# Designing a minibinder for glycine cleavage system H protein

A lone phenylalanine sits among glutamates, aspartates and small polar residues on one face of the target, glycine cleavage system H protein from a Nitrospirota bacterium. The binder is a helical miniprotein of 82 residues.

Target sequence: MHPDDRKYHKEHTWAKISGNRALVGITDHAQGSLGDIVFIELPEVDSSVEVGVEVTEIESTKTTASVISPLSGTIIRINELLDDSPEIINEAPYDNGWIFELELLDAGEAEDMMDSSDYSRFVEEEED

Starting binder sequence: SISSSSRRLRREKRKRRKMAKLIKKFRKRMNAYRKIAERIAEALESGEESPEEIIEEVIFFIERMARFLAKFRRKLLRILAQ

Predicted structure:
Amino acid sequence: MHPDDRKYHKEHTWAKISGNRALVGITDHAQGSLGDIVFIELPEVDSSVEVGVEVTEIESTKTTASVISPLSGTIIRINELLDDSPEIINEAPYDNGWIFELELLDAGEAEDMMDSSDYSRFVEEEED
Amino acid sequence: SISSSSRRLRREKRKRRKMAKLIKKFRKRMNAYRKIAERIAEALESGEESPEEIIEEVIFFIERMARFLAKFRRKLLRILAQ
């Protein structure tokens, strides 16, 4: 299930927004589709990113996937645990599986993101 | 001069730090590729997948590795140019 306390992007990333900051990861749908995650290249702190642009890549046993930033901003924190334990993303995509944190450039961009209900509907339609 | 030598040493130290990070990422990516190769070998041994499916997986795996190596080469060249 997709938590109600955050917003969702069509490229299957989530953003948990608090003030002018956002914690970012991939959805449970995305990690399930990828299978066993074996590697993630973590981004650099202080990097600028734009909404809709690839921040990094995830490697699973089945495929490679892009992590697309749902919001524009500056990366202020990364989850260094994923360097040695990328499988945390499979185990807890909404908790310990967060990937990076942004200082937002434009918090208003969140208005274009989906809530949990809209995302669930989006995923169902995509599968059809 | 001493000042000139100090600047050269600082540039070399920065390059070494960038290299160390890159090599660490390279080693981790190679370990991930080893795990993928093991999965393919298991699929072949189990007989659950057709020969065509296995070949397609190997080809796709080769393509993934090639993309990574090309990106990695570019990152090394950027460090060399600094």

All structures here are modeled, so read every effect on binding as a prediction rather than a measurement. Each mutant is made from the current lead, the best design so far. At first that is the starting binder, which cannot be placed reliably on the target.

Mutant 1. Would R7T, in helix 1, hurt the binder's grip on the target? Result: No, predicted binding holds steady. With either the long, charged arginine or the small threonine, the binder finds no dependable position, so there are no contacts to compare. The starting design stays.

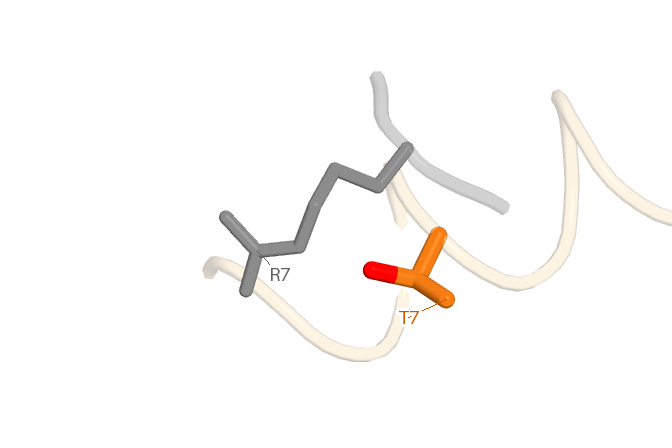
R7T, with no target residue near enough to draw; close-ups show the old side chain in gray, the new one in orange and target residues in blue. Only one of the repeated predictions is pictured each time, with dashes for its possible hydrogen bonds; some don't hold up in repeat predictions, and the text doesn't count them.

Mutant 2. Does F60M, in helix 2, give the target a stronger partner than the current lead? Result: Yes, a stronger one is predicted. The binder now takes up a defined position, although its M60 makes no lasting contact with the target. Swapping a rigid ring for flexible methionine may help indirectly, perhaps through helix packing. F60M is kept.

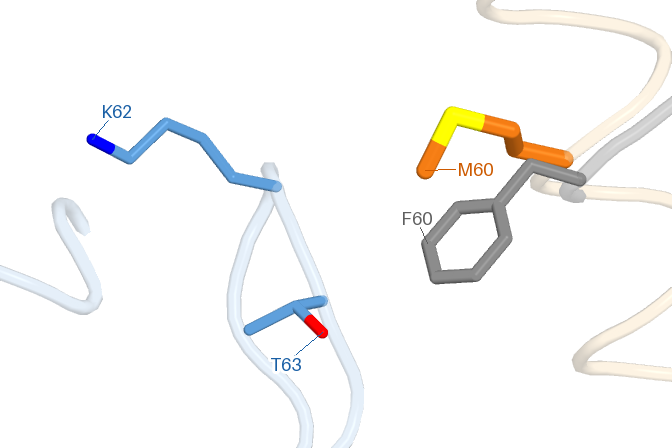
F60M beside target K62 and T63.

Mutant 3. If the binder carried M19L in helix 1, would its binding get stronger? Result: No, it is expected to stay about the same. Both side chains are hydrophobic and neither steadily engages the target. M19 stays.

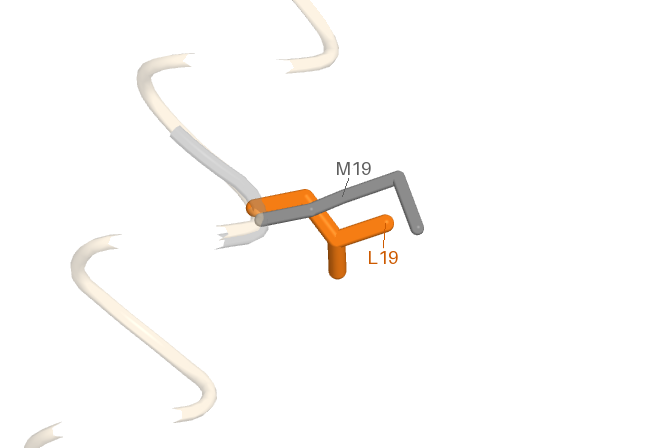
M19L, with no target residue within drawing range.

Mutant 4. Evaluate K25R with K28Q, both in helix 1: better binder, worse binder, or equivalent? Result: A worse binder, by prediction. In the current lead, binder K25 forms a salt bridge with target E41, while binder K28 lies against target F39 and D83 and pairs with D84. The mutant has no reliable placement and is dropped. Arginine keeps the positive charge and glutamine does not, which casts suspicion on K28Q without isolating it.

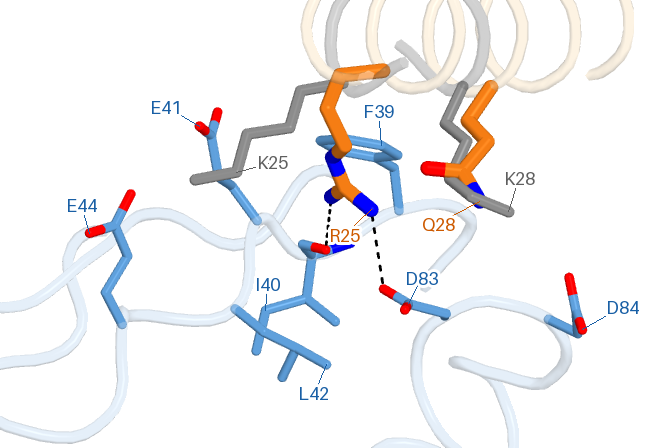
K25R and K28Q among target F39, E41, E44, D83 and D84.

Mutant 5. Is K25H worth synthesizing if the goal is tighter binding? Result: No, it is predicted to bind worse. Histidine, shorter and mostly uncharged, gives up the salt bridge to target E41 and only grazes that residue and F39. Binder Y33 also loses its hydrogen bond to target E59. Either loss may contribute, and the substitution is dropped.

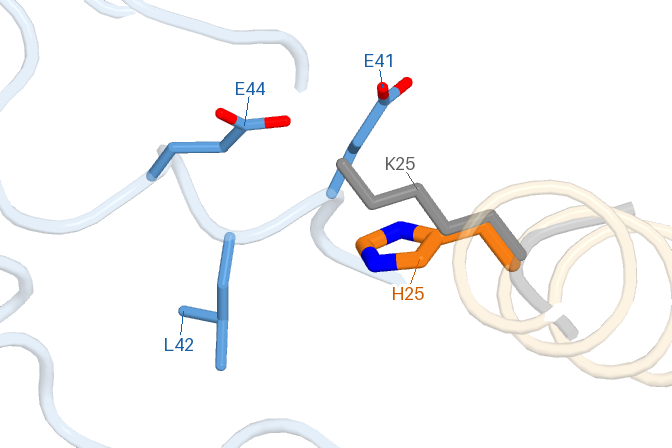
K25H near target E41, L42 and E44.

Mutant 6. If Y33L in helix 1 and K75E in helix 2 were adopted, would they be worth keeping? Result: No, computed binding declines sharply. The binder no longer docks convincingly. Leucine lacks the hydroxyl that binder Y33 offers target E59, and K75E puts a negative charge where lysine paired with target E41. Both are plausible causes.

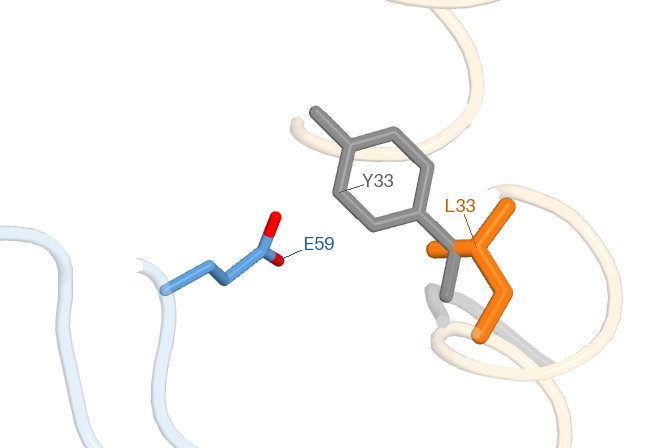
Y33L beside target E59.

Mutant 7. Would K25S with R39L, both in helix 1, hurt the binder's grip? Result: No, the modeled grip improves. Binder S25 only brushes target F39 and E41, and binder L39 still rests on target T61 but lacks arginine's salt bridge to D36. Meanwhile binder K21 gains a bridge to target E44, which may compensate. Serine gives up the E41 bridge just as histidine does, so that pairing appears dispensable. Both substitutions are kept, with the credit unresolved.

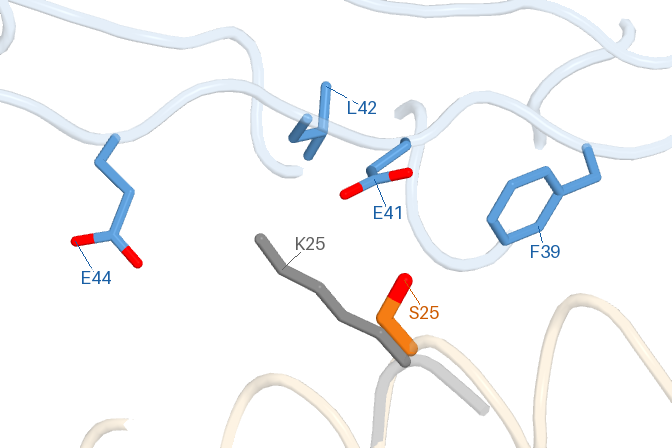
K25S near target F39, E41, L42 and E44.

Mutant 8. Does K24E, in helix 1, give the target a stronger partner? Result: No, an equivalent one is predicted. Binder K24 only skims target D83, and glutamate makes no lasting contact. Binder K21 loses its bridge to target E44 and binder K28 its packing against target D83, suggesting that this edge of the interface is forgiving. The current lead stands.

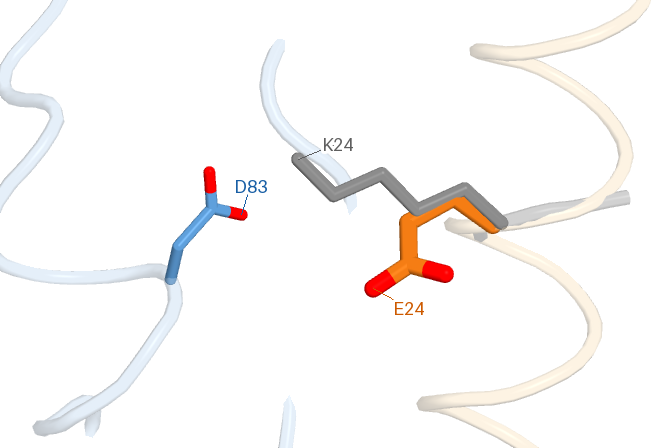
K24E beside target D83.

Mutant 9. If the binder carried K24L and K28V, would binding get stronger? Result: No, it is expected to weaken greatly. In the current lead, binder K28 lies across target F39 and forms salt bridges with D83 and D84. Valine has neither that reach nor that charge, and no dependable complex emerges. Since position 24 tolerates glutamate, K28V is the likelier cause, though it is not tested alone. Neither is kept.

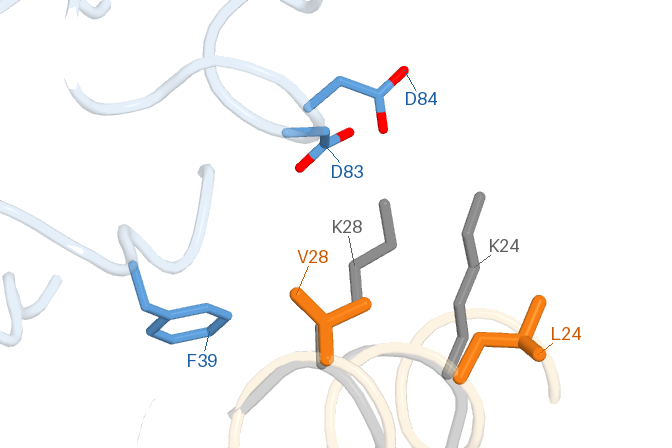
K28V and K24L with target F39, D83 and D84.

Mutant 10. Evaluate R29K in helix 1 with R64Y in helix 2: better, worse, or equivalent? Result: A far worse binder, by prediction. Binder R29 rests on target F39 and pairs with E41, E57 and E59. Binder R64 also pairs with target E59, and hydrogen-bonds to T64 and the backbone of S60, T61 and T63. Arginine's broad, charged tip can serve several partners at once, which lysine and tyrosine probably cannot match. The mutant loses its defined position and is dropped.

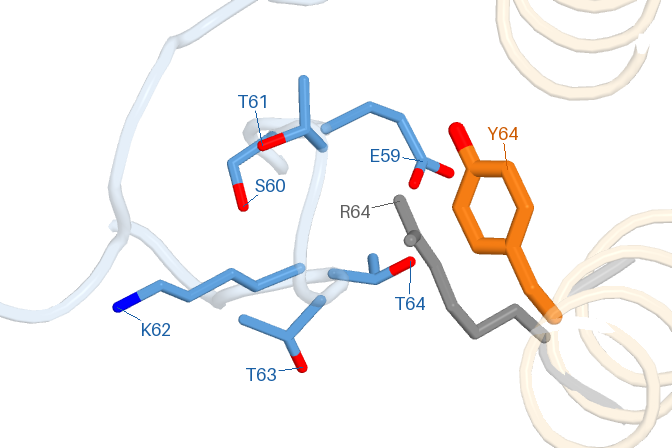
R64Y, laid onto the earlier design's pose, with target E59 through T64.

Mutant 11. Is a mutant with K21R, K28L and R29E, all in helix 1, worth synthesizing for tighter binding? Result: No, its predicted binding is far worse. It has no trustworthy placement. K21R preserves the charge facing target E44, but K28L removes the one facing D83 and D84, and R29E points an acid toward target E41, E57 and E59. Lost attraction and new repulsion are likely explanations.

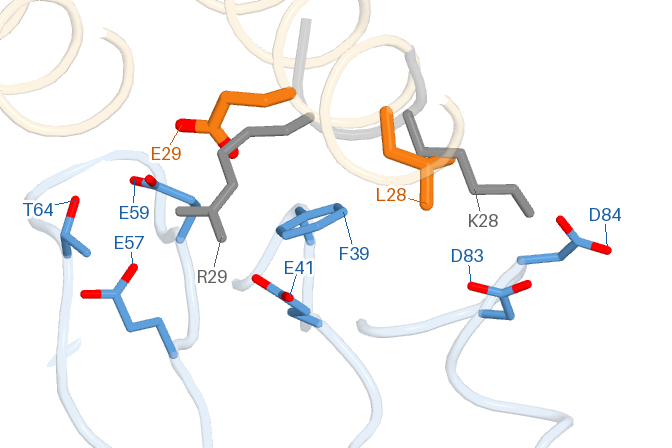
R29E and K28L, laid onto the earlier design's pose, with target F39, E41, E57, E59, D83 and D84.

Mutant 12. If K24M, R29Y and I36V were adopted in helix 1, would they be worth keeping? Result: No, modeled binding falls steeply. Tyrosine cannot reproduce the salt bridges of binder R29, and valine trims the side chain lying against target V38 and T61. K24M removes a further charge near target D83. Docking becomes uncertain, and no single substitution can be blamed.

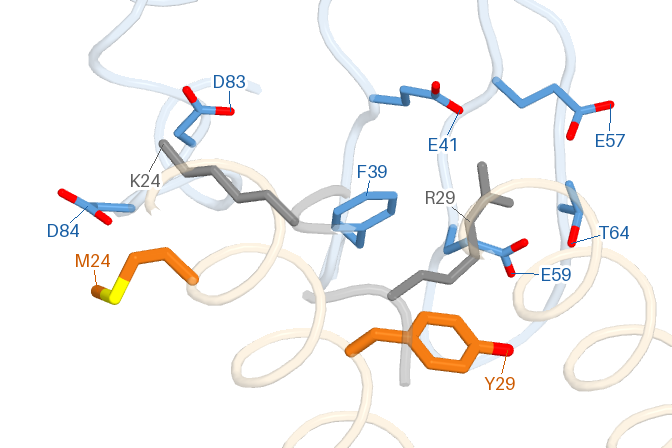
R29Y and K24M with target F39, E41, E57, E59 and D83.

Mutant 13. Would K21R in helix 1 with F61L in helix 2 hurt the binder's grip? Result: No, it is predicted to improve. Binder R21 keeps the bridge to target E44, and position 61 has no steady target contact before or after. Binder K71 gains a bridge to target E54, while binder K28 loses its bridge to target D83. A small shift in seating may be responsible. Both substitutions are carried forward.

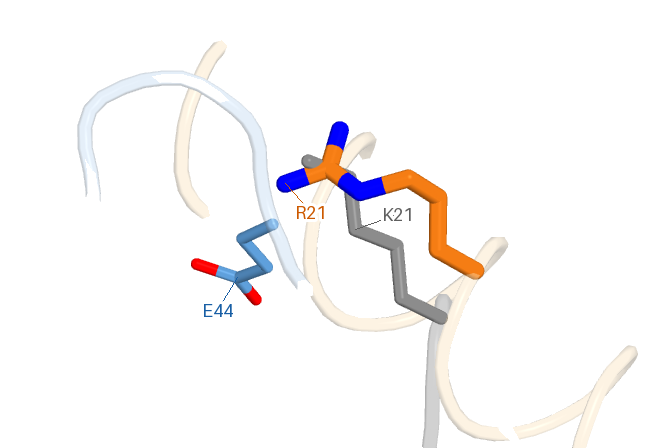
K21R beside target E44.

Mutant 14. Do R14A, L22M and K35Y, all in helix 1, give the target a stronger partner? Result: Yes, a stronger one is computed. Binder Y35 settles against target V38, where lysine had no lasting contact, while binder I36 lets go of V38. Positions 14 and 22 remain without steady contacts. An aromatic ring covering a hydrophobic valine is a plausible gain, but its share is not isolated. All three join the current lead.

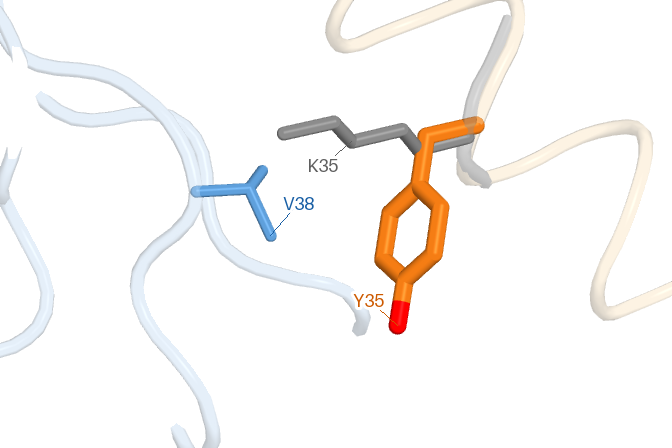
K35Y beside target V38.

Mutant 15. If the binder carried R21Q, Y33G and I36Y in helix 1, would binding get stronger? Result: No, it is expected to weaken greatly. Binder Q21 loses the bridge to target E44, and G33 loses tyrosine's packing and hydrogen bond with target E59; glycine may also loosen the helix. Binder Y36 reaches target V38 and hydrogen-bonds to E59, and binder A32 and F68 meet target F39. Yet binder R29 loses its bridges to target E41 and E57. The new contacts apparently cannot repay the losses, and the mutant is dropped.

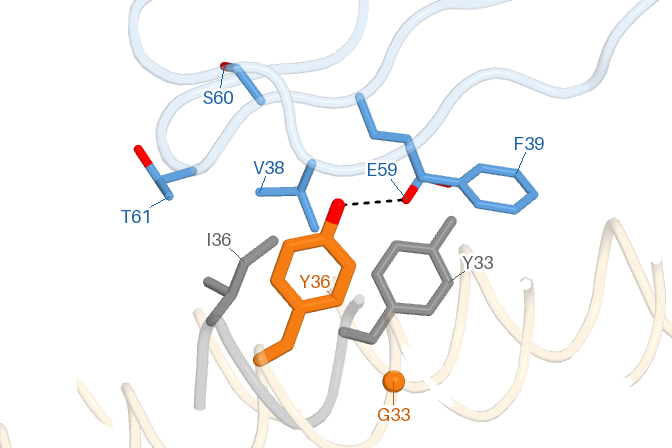
I36Y and Y33G with target V38, F39, E59, S60 and T61.

Mutant 16. Evaluate E48K in the loop with I54V in helix 2: better, worse, or equivalent? Result: Equivalent, by prediction. Neither position holds on to the target before or after, and binder L39 slips off target T61 at no evident cost. The current lead stands.

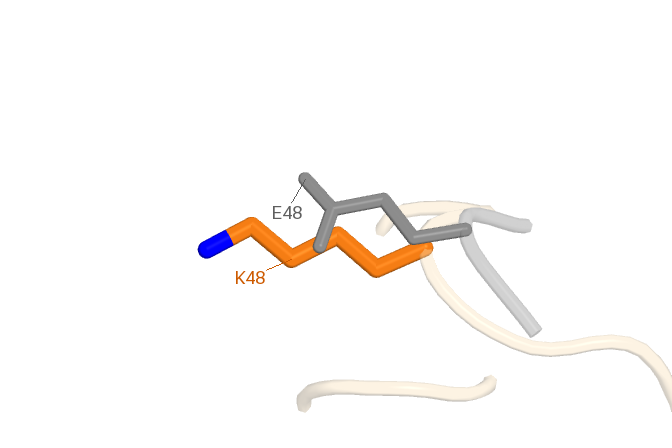
E48K, with no target residue close enough to draw.

The best design is mutant 14, which carries R14A, K21R, L22M, K25S, K35Y, R39L, F60M and F61L. It is predicted to bind far better than the start, through a confidently modeled interface.

Final binder sequence: SISSSSRRLRREKAKRRKMARMIKSFRKRMNAYRYIAELIAEALESGEESPEEIIEEVIMLIERMARFLAKFRRKLLRILAQ

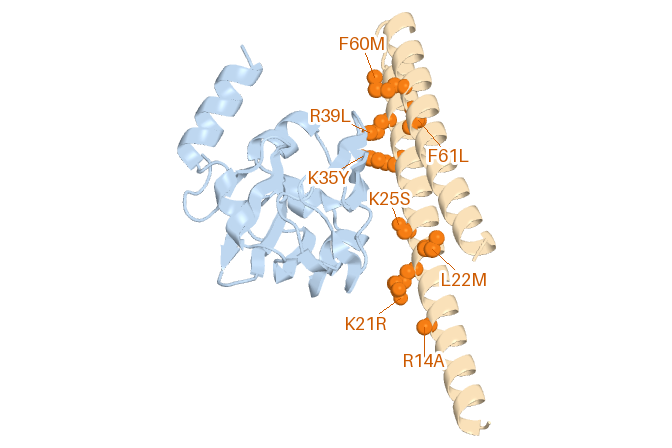
The final complex, with the target pale blue, the binder pale orange and side chains that differ from the start as orange spheres.

For this target, the predictions favor long, positive side chains facing its acids. At the center, binder R29 pairs with target E41, E57 and E59, and binder R64 ties target E59 to the neighboring loop. Binder K28 covers target F39 while reaching D84, and binder Y33 gives target E59 a hydrogen bond. Further out, binder K71 pairs with target E54 and E57, while binder R21 and K24 meet target E44 and D83 along a seemingly more tolerant edge.

The predictions also favor nonpolar surface over target V38 and T61, supplied by binder A32, Y35, I36 and L39, and they prefer methionine to phenylalanine at binder position 60 for reasons the contacts do not reveal. They argue against neutralizing binder K28, replacing R29 or R64, or shrinking Y33, although each of those warnings comes from mutants with more than one substitution.